# Reading a binding site on an aldehyde-activating protein, one swap at a time

An arginine in a surface loop is the most distinctive residue of this site: a long, positively charged side chain with an isoleucine just before it and a leucine close behind. It belongs to an aldehyde-activating protein from Alphaproteobacteria, the target here, and the binder is a 64-residue helical miniprotein. Nothing was tested at the bench: structures and outcomes alike were computed, and each effect was called from how favorably a structure prediction model rated the interface.

Target sequence: MKLPLTGRCLCGSISYEILKPPVAAYVCHCADCQHGTGSAFSVAVLVPDQAFRSTGGEARSVFGGVTLSGRVKQRRVCPDCGTWIFGDPRPRGIRAGLTRAVRAGTLDDTSWVRPTHHFFTRNAQPWVVIPAGVEAFETQPDH

Starting binder sequence: QTPEERAKYEKAIVAFGKKVAPRLKKKYPKYPYSEKMDFYQWEFALNTFAANDPEYQALLDSLN

Here is the predicted structure of the unmutated complex.
């Protein structure tokens, strides 16, 4: 993996760099991720918020679902092409602005992406094979 | 949050992570824990794998 990582939306109006190594990569099979992406699952790359740098455009906030605790989430999308770039950074509390979950599919180079765990495998589409060597949770750990 | 509050949070998170690492490794042996994990890696791991741990929740309450 070569820093900075670069990425963009489908149309190129939104572009960014990631200046530090990602914290984690994971897959979510939940219904909100399936509906929100139109895909079998979402793949996220978690980065320190301060490592994310916009290099073009500004993403728009749209409805991103509701967490199990009832918090309304936002998705940050390209206003021109709709590509979902990153999720909702926490805006309040001691953890505000710590990290950002970037959609792995918006990266220019994805060859290094190796998810370490899967969430909500109970919702996984039946054709999807989940690797044996990673942690897999029917919903979430400690649930 | 102030820089002082953030530094206290970061220190507490790393210390708690190292303290509970053996039981997390036993419960989730496929996750790649490392003694070199930084604050962001521990904060993610704890919020992911120990979200409902009463000790962790008590720590978070004391820091908020």
């Amino acid at each position: 993996m070569k820093l900075p990582l670069t990425g963009r939306c489908l149309c190129g109006s939104i572009s960014y760099e990631i200046l530090k190594p990602p914290v984690a990569a994971y897959v979510c099979h939940c219904a909100d991720c399936q509906h929100g992406t139109g895909s079998a699952f979402s793949v996220a790359v978690l980065v320190p918020d301060q490592a994310f740098r916009s290099t073009g455009g500004e993403a728009r906030s749209v409805f991103g679902g509701v967490t199990l605790s009832g918090r309304v989430k936002q998705r940050r999308v390209c206003p021109d092409c709709g590509t979902w770039i990153f999720g909702d950074p926490r805006p309040r509390g001691i953890r505000a602005g710590l990290t950002r979950a970037v959609r792995a599919g918006t990266l220019d180079d994805t060859s290094w992406v190796r998810p370490t765990h899967h969430f909500f495998t109970r919702n996984a589409q039946p054709w999807v094979v989940i690797p044996a060597g990673v942690e897999a949770f029917e919903t979430q750990p400690d649930h | 949050q102030t820089p002082e509050e953030r530094a206290k949070y970061e220190k507490a998170i790393v210390a708690f992570g190292k303290k509970v690492a053996p039981r997390l490794k036993k419960k989730y042996p496929k996750y790649p824990y490392s003694e070199k994990m930084d604050f962001y890696q521990w904060e993610f791991a704890l919020n992911t794998f120990a979200a409902n741990d009463p000790e962790y929740q008590a720590l978070l309450d004391s820091l908020n």

The arginine is the target's Arg95, flanked by Ile94 and Leu98. Beyond this loop lies a largely nonpolar strand surface that includes the target's Val23, Ala24, Leu46, Pro48 and Phe137, with the polar Gln50, His117 and Glu135 among them. In the starting model, the binder's helix 1 met the loop, while its helix 2 ran across both regions. Each variant below altered the parent sequence, meaning the best design so far, and replaced it only if predicted to bind better.

## 1. Glu43Asp

This swap was on the binder's helix 2. Swapping in Glu43Asp was predicted to leave an equally good binder of the target, so the parent sequence stayed. Glu43 had lain against the target's Arg95 and Leu98; Asp43 made only slight contact with Arg95 and Gly97. Aspartate keeps the negative charge on a shorter side chain, which may be why the reduced contact cost so little.

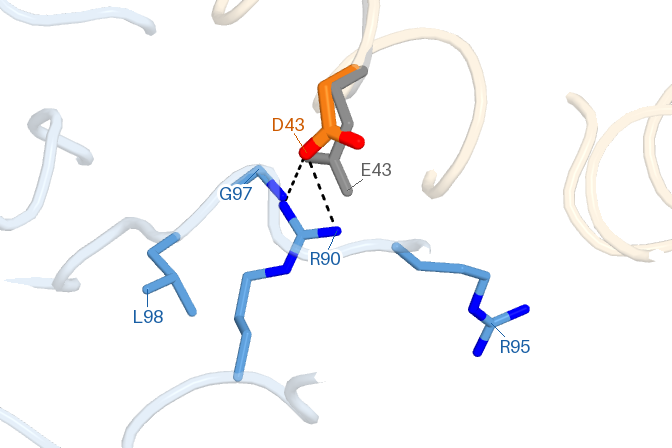
Close-up of Glu43Asp, with the old side chain in gray, the new one in orange and the target's Arg90, Arg95, Gly97 and Leu98 in blue. Each close-up shows one of several predicted models, with close polar atoms joined by dashes; some don't hold up in repeat predictions, and the text doesn't count them.

## 2. Arg6Asn

This swap was on the binder's helix 1. Predicted binding to the target under Arg6Asn was impaired, and the parent sequence stayed. Arg6 had rested on the target's Leu98, whereas Asn6 only grazed Arg95. The binder's Phe39 also lost Leu98, and its Asn47 lost a hydrogen bond to Arg95, although Gln1 gained contact there. Asparagine is probably too short to replace arginine's reach.

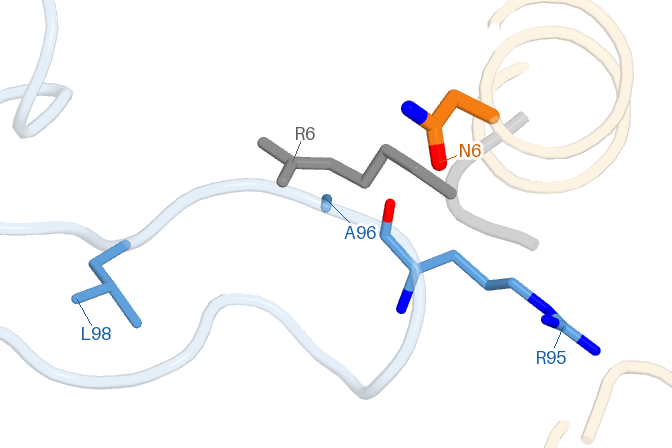
Close-up of Arg6Asn with the target's Arg95, Ala96 and Leu98.

## 3. Glu5Leu

This swap was also on the binder's helix 1. As far as binding the target goes, Glu5Leu was predicted to be neutral, and it was not carried forward. Glu5 had no lasting contact with the target, and Leu5 came only marginally within reach of Ile94. With so little touching before or after, a small effect is unsurprising.

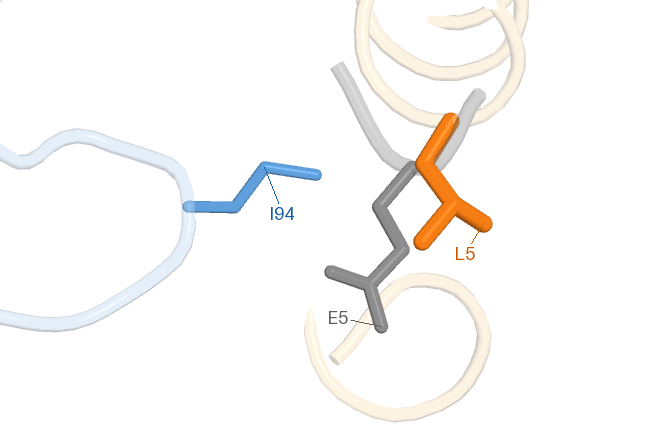
Close-up of Glu5Leu with the target's Ile94.

## 4. Tyr9Ile

Position 9 is on the binder's helix 1, facing the arginine loop. In this model, Tyr9Ile appeared to leave the binder worse at binding the target, so the parent sequence stayed. Tyr9 had packed against the target's Ile94 and Arg95. The variant's placement was too uncertain for its new contacts to be read. Isoleucine is smaller and lacks both the ring and the hydroxyl, so it likely could not stand in for tyrosine.

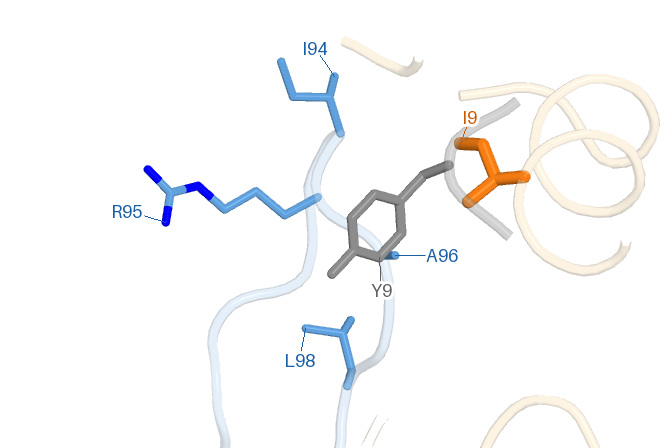
Close-up of Tyr9Ile with the target's Ile94, Arg95, Ala96 and Leu98.

## 5. Tyr9His/Ala50Ser

This variant paired a swap on the binder's helix 1 with one in a loop. Swapping in Tyr9His/Ala50Ser was predicted to leave a much weaker binder of the target, and neither change was kept. Tyr9 had met the target's Ile94 and Arg95, while Ala50 had no steady contact. The model did not settle on a reliable placement, and the two effects cannot be separated. The lost tyrosine is the likelier cause, given what each residue had been touching.

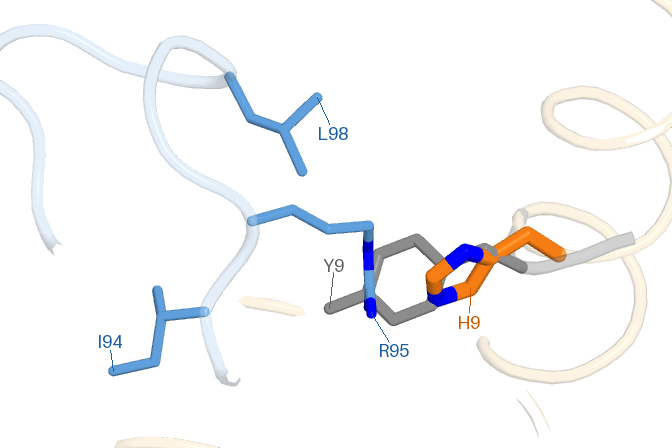
Close-up of Tyr9His with the target's Ile94, Arg95 and Leu98.

## 6. Lys30Glu

This swap was in a binder loop. Predicted binding to the target under Lys30Glu was preserved, without a gain, so the parent sequence stayed. Lys30 had packed on the target's Gly133, Val134 and Glu135, its side chain hydrogen-bonding to the backbone of Ala132 and its own backbone to Glu135. Glu30 kept only Gly133, and the binder shifted. Its Tyr9, Tyr28 and Pro32 lost contacts with Arg95, Phe137 and Thr116, but Tyr31 and Thr48 gained His117, Thr48 with a hydrogen bond. Those gains may have offset placing a negative charge near Glu135.

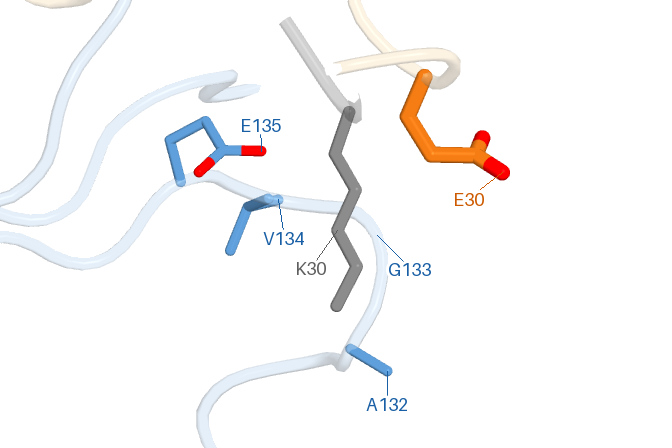
Close-up of Lys30Glu with the target's Ala132, Gly133, Val134 and Glu135.

## 7. Gln1Pro

This swap was at the binder's first residue, in a loop. As far as binding the target goes, Gln1Pro was predicted to be beneficial, and it was carried into the parent sequence. Both Gln1 and Pro1 packed on the target's Ile94, where the less polar proline may be the better match. The binder's Arg6 also gained a side-chain hydrogen bond to the backbone of Ala96, while Tyr9 lost its packing on Arg95 and Asn47 its hydrogen bond there.

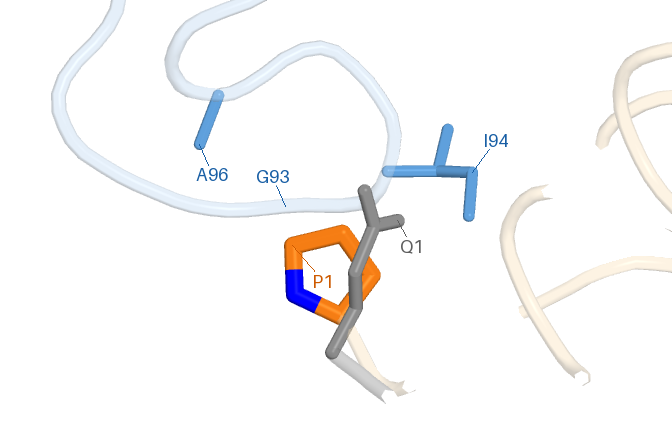
Close-up of Gln1Pro with the target's Gly93, Ile94 and Ala96.

## 8. Tyr9Phe

This swap returned to helix 1 of the binder, removing only a hydroxyl. In this model, Tyr9Phe appeared to leave the binder far worse at binding the target, and the parent sequence stayed. Tyr9 now packed on the target's Ile94; Phe9 kept that contact and added Arg95, while the binder's Asn47 lost its packing on Arg95. These contacts do not explain so large a drop. The hydroxyl seems to matter, but how is unclear.

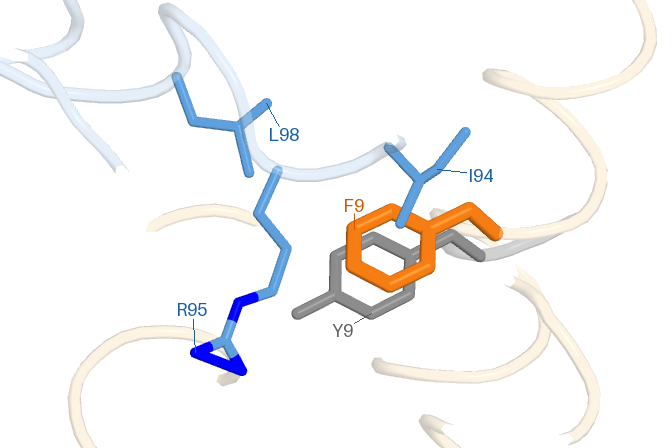
Close-up of Tyr9Phe with the target's Ile94, Arg95 and Leu98.

## 9. Phe39Leu/Tyr40Phe

These neighbors are on the binder's helix 2. Swapping in Phe39Leu/Tyr40Phe was predicted to leave a much weaker binder of the target, and neither was kept. Phe39 had packed on the target's Leu98, and Tyr40 on Val23, Pro48, Leu98 and Thr99. The modelled placement was too doubtful to show what replaced those contacts. The pair removed one aromatic ring and one hydroxyl, and nothing here tells which loss mattered more.

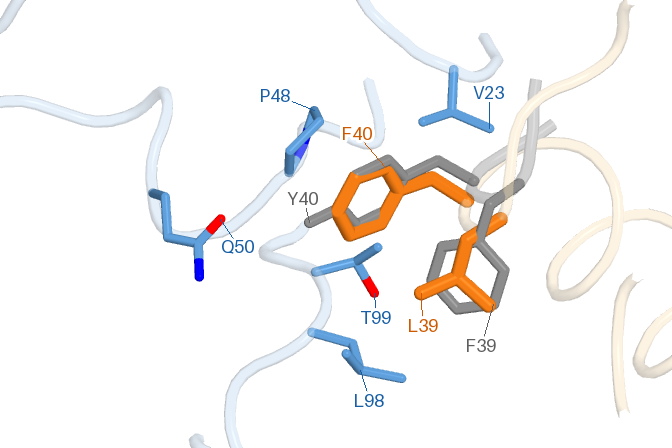
Close-up of Tyr40Phe and Phe39Leu with the target's Val23, Pro48, Gln50, Leu98 and Thr99.

## 10. Tyr40His

This swap changed position 40 of the binder alone. Predicted binding to the target under Tyr40His was severely impaired, and the parent sequence stayed. His40 still touched the target's Val23 and Pro48 but lost Leu98 and Thr99. Around Arg95, the binder's Glu43 lost a salt bridge and Asn47 its packing, while Tyr9 gained a hydrogen bond and Leu60 a contact; Glu43 also came off Leu98. Histidine's smaller, more polar ring probably covers this patch less well.

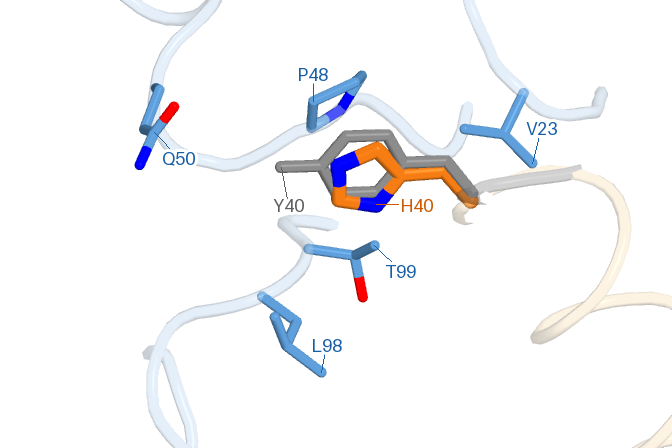
Close-up of Tyr40His with the target's Val23, Pro48, Gln50, Leu98 and Thr99.

## 11. Arg6Leu

This swap was on the binder's helix 1. As far as binding the target goes, Arg6Leu was predicted to be detrimental, and it was not kept. Arg6 had hydrogen-bonded through its side chain to the backbone of the target's Ile94 and Ala96 while packing on Leu98. Leu6 made only faint contact with Ile94 and Leu98, and the binder's Glu43 lost Leu98. A leucine side chain cannot form hydrogen bonds, which likely accounts for part of the loss.

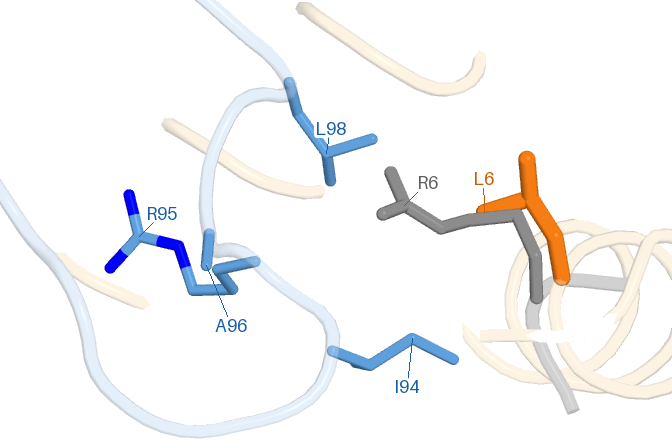
Close-up of Arg6Leu with the target's Ile94, Arg95, Ala96 and Leu98.

## 12. Tyr40Val

This swap was again at position 40 on the binder's helix 2. In this model, Tyr40Val appeared to leave the binder far worse at binding the target, and the parent sequence stayed. Tyr40 had spanned the target's Val23, Pro48, Leu98 and Thr99. No trustworthy placement emerged for the variant, so its contacts stay unknown. Valine is nonpolar but much smaller, and probably cannot cover the same surface.

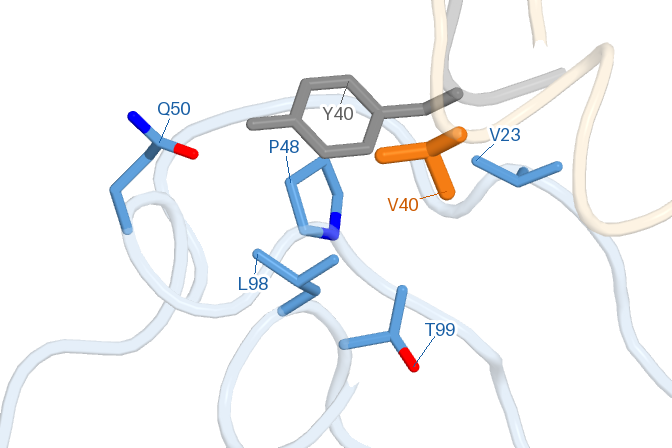
Close-up of Tyr40Val with the target's Val23, Pro48, Gln50, Leu98 and Thr99.

## 13. Pro1Glu/Arg6Ile

This variant changed the binder's first residue and its helix 1 together. Swapping in Pro1Glu/Arg6Ile was predicted to leave a much weaker binder of the target, and both were dropped. Pro1 had packed on the target's Ile94; Arg6 had packed on Leu98 and hydrogen-bonded to the backbone of Ile94 and Ala96. The new arrangement could not be modelled with confidence. Isoleucine cannot supply those side-chain hydrogen bonds, but the share owed to each swap is unknown.

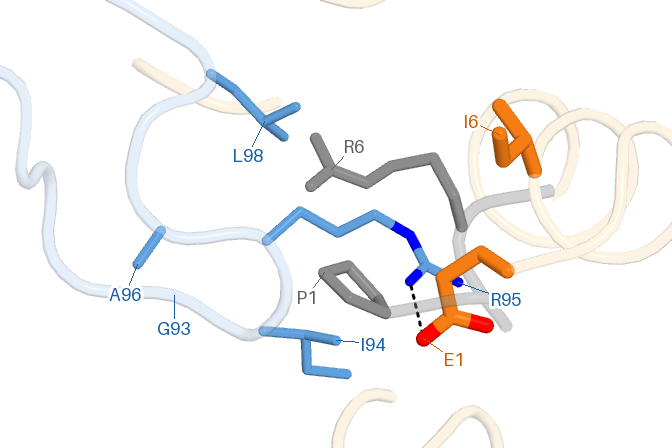
Close-up of Arg6Ile and Pro1Glu with the target's Gly93, Ile94, Arg95, Ala96 and Leu98.

## 14. Arg6Met

This swap gave the binder's position 6 a long, uncharged side chain. Predicted binding to the target under Arg6Met was impaired, and the parent sequence stayed. Met6 kept the packing on the target's Leu98 but lost the hydrogen bonds to the backbone of Ile94 and Ala96. At Arg95, the binder's Tyr9 gained packing and Asn47 exchanged packing for a hydrogen bond, but Glu43 lost its salt bridge. Nonpolar contact alone apparently does not replace arginine's polar end.

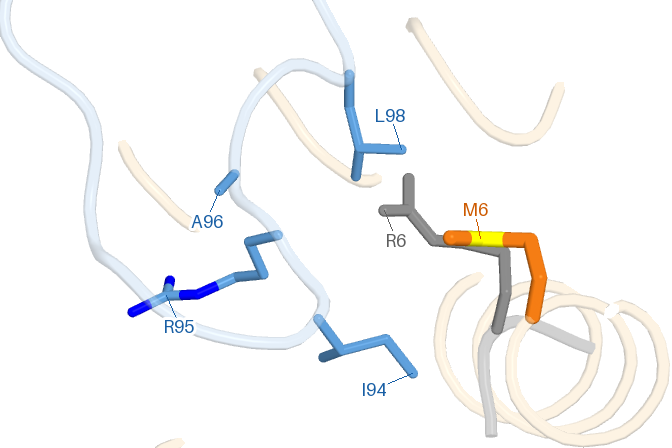
Close-up of Arg6Met with the target's Ile94, Arg95, Ala96 and Leu98.

## 15. Glu43Asp/Phe49Tyr

Both swaps were on the binder's helix 2. As far as binding the target goes, Glu43Asp/Phe49Tyr was predicted to be beneficial, and both entered the parent sequence. Asp43 lost Glu43's salt bridge with the target's Arg95 and its packing on Leu98. Tyr49 kept Phe49's contact with Phe137, packed on Glu135 and hydrogen-bonded to Glu135 and His117. Elsewhere, the binder's Asn47 gained Arg90 and a hydrogen bond to Arg95, and Gln57 gained His143, while Tyr28 and Lys30 lost some contacts. Glu43Asp alone had been neutral in the starting design, so the tyrosine's added hydroxyl is the likelier source of the gain, though Phe49Tyr was never tried alone.

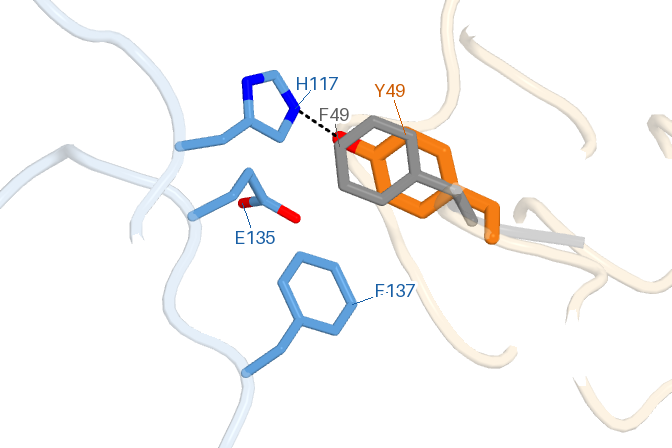
Close-up of Phe49Tyr with the target's His117, Glu135 and Phe137.

## 16. Val20Gln

This swap was on the binder's helix 1, away from the target. In this model, Val20Gln appeared to leave the binder worse at binding the target, and it was not kept. Neither Val20 nor Gln20 had a steady contact with the target. The binder's Lys30 gained a salt bridge with Glu135, while Tyr28 lost Phe137. These changes do not clearly explain the result.

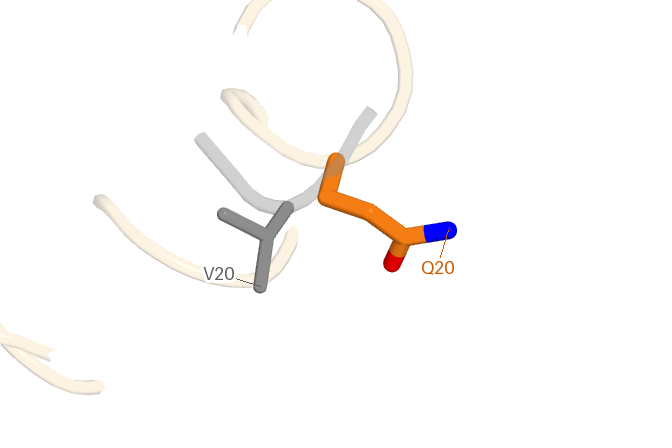
Close-up of Val20Gln, where no target residue is close enough to be drawn.

## The design that came out ahead

The best design carried Gln1Pro, Glu43Asp and Phe49Tyr, and was predicted to bind far better than the starting one.

Final binder sequence: PTPEERAKYEKAIVAFGKKVAPRLKKKYPKYPYSEKMDFYQWDFALNTYAANDPEYQALLDSLN

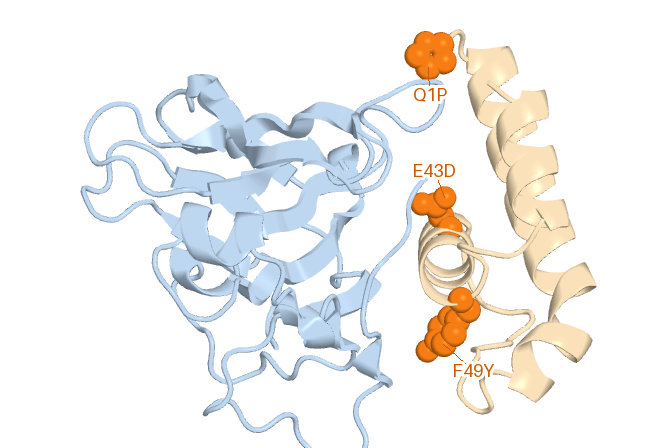
The whole final complex, with the target in pale blue, the binder in pale orange and the side chains that differ from the start as orange spheres.

## What this target wants from a binder

The predictions favor a binder that meets the arginine loop with both nonpolar surface and hydrogen bonds. At position 6, arginine did this best: asparagine, leucine and methionine were each predicted to be worse, so neither a short polar side chain nor a nonpolar one sufficed. At position 9 they favor tyrosine. Isoleucine and even phenylalanine lost ground, and histidine did too, though alongside another change. Proline suits position 1, against the target's Ile94.

On helix 2, position 40 calls for a tyrosine across the target's Val23, Pro48 and Thr99. Histidine and valine were both predicted to be much worse there; phenylalanine was tried only with Phe39Leu, so its own effect is open. Tyrosine at position 49 looks promising beside the target's His117, Glu135 and Phe137, with the caution that it arrived together with Glu43Asp.

Some positions appear more forgiving: Glu5Leu, Lys30Glu and Glu43Asp, each alone in the starting design, changed little. What to avoid is trimming the tyrosines at 9 and 40, or trading Arg6 for a side chain that only packs. Val20Gln adds a last caution: a residue that does not touch the target can still matter to the prediction.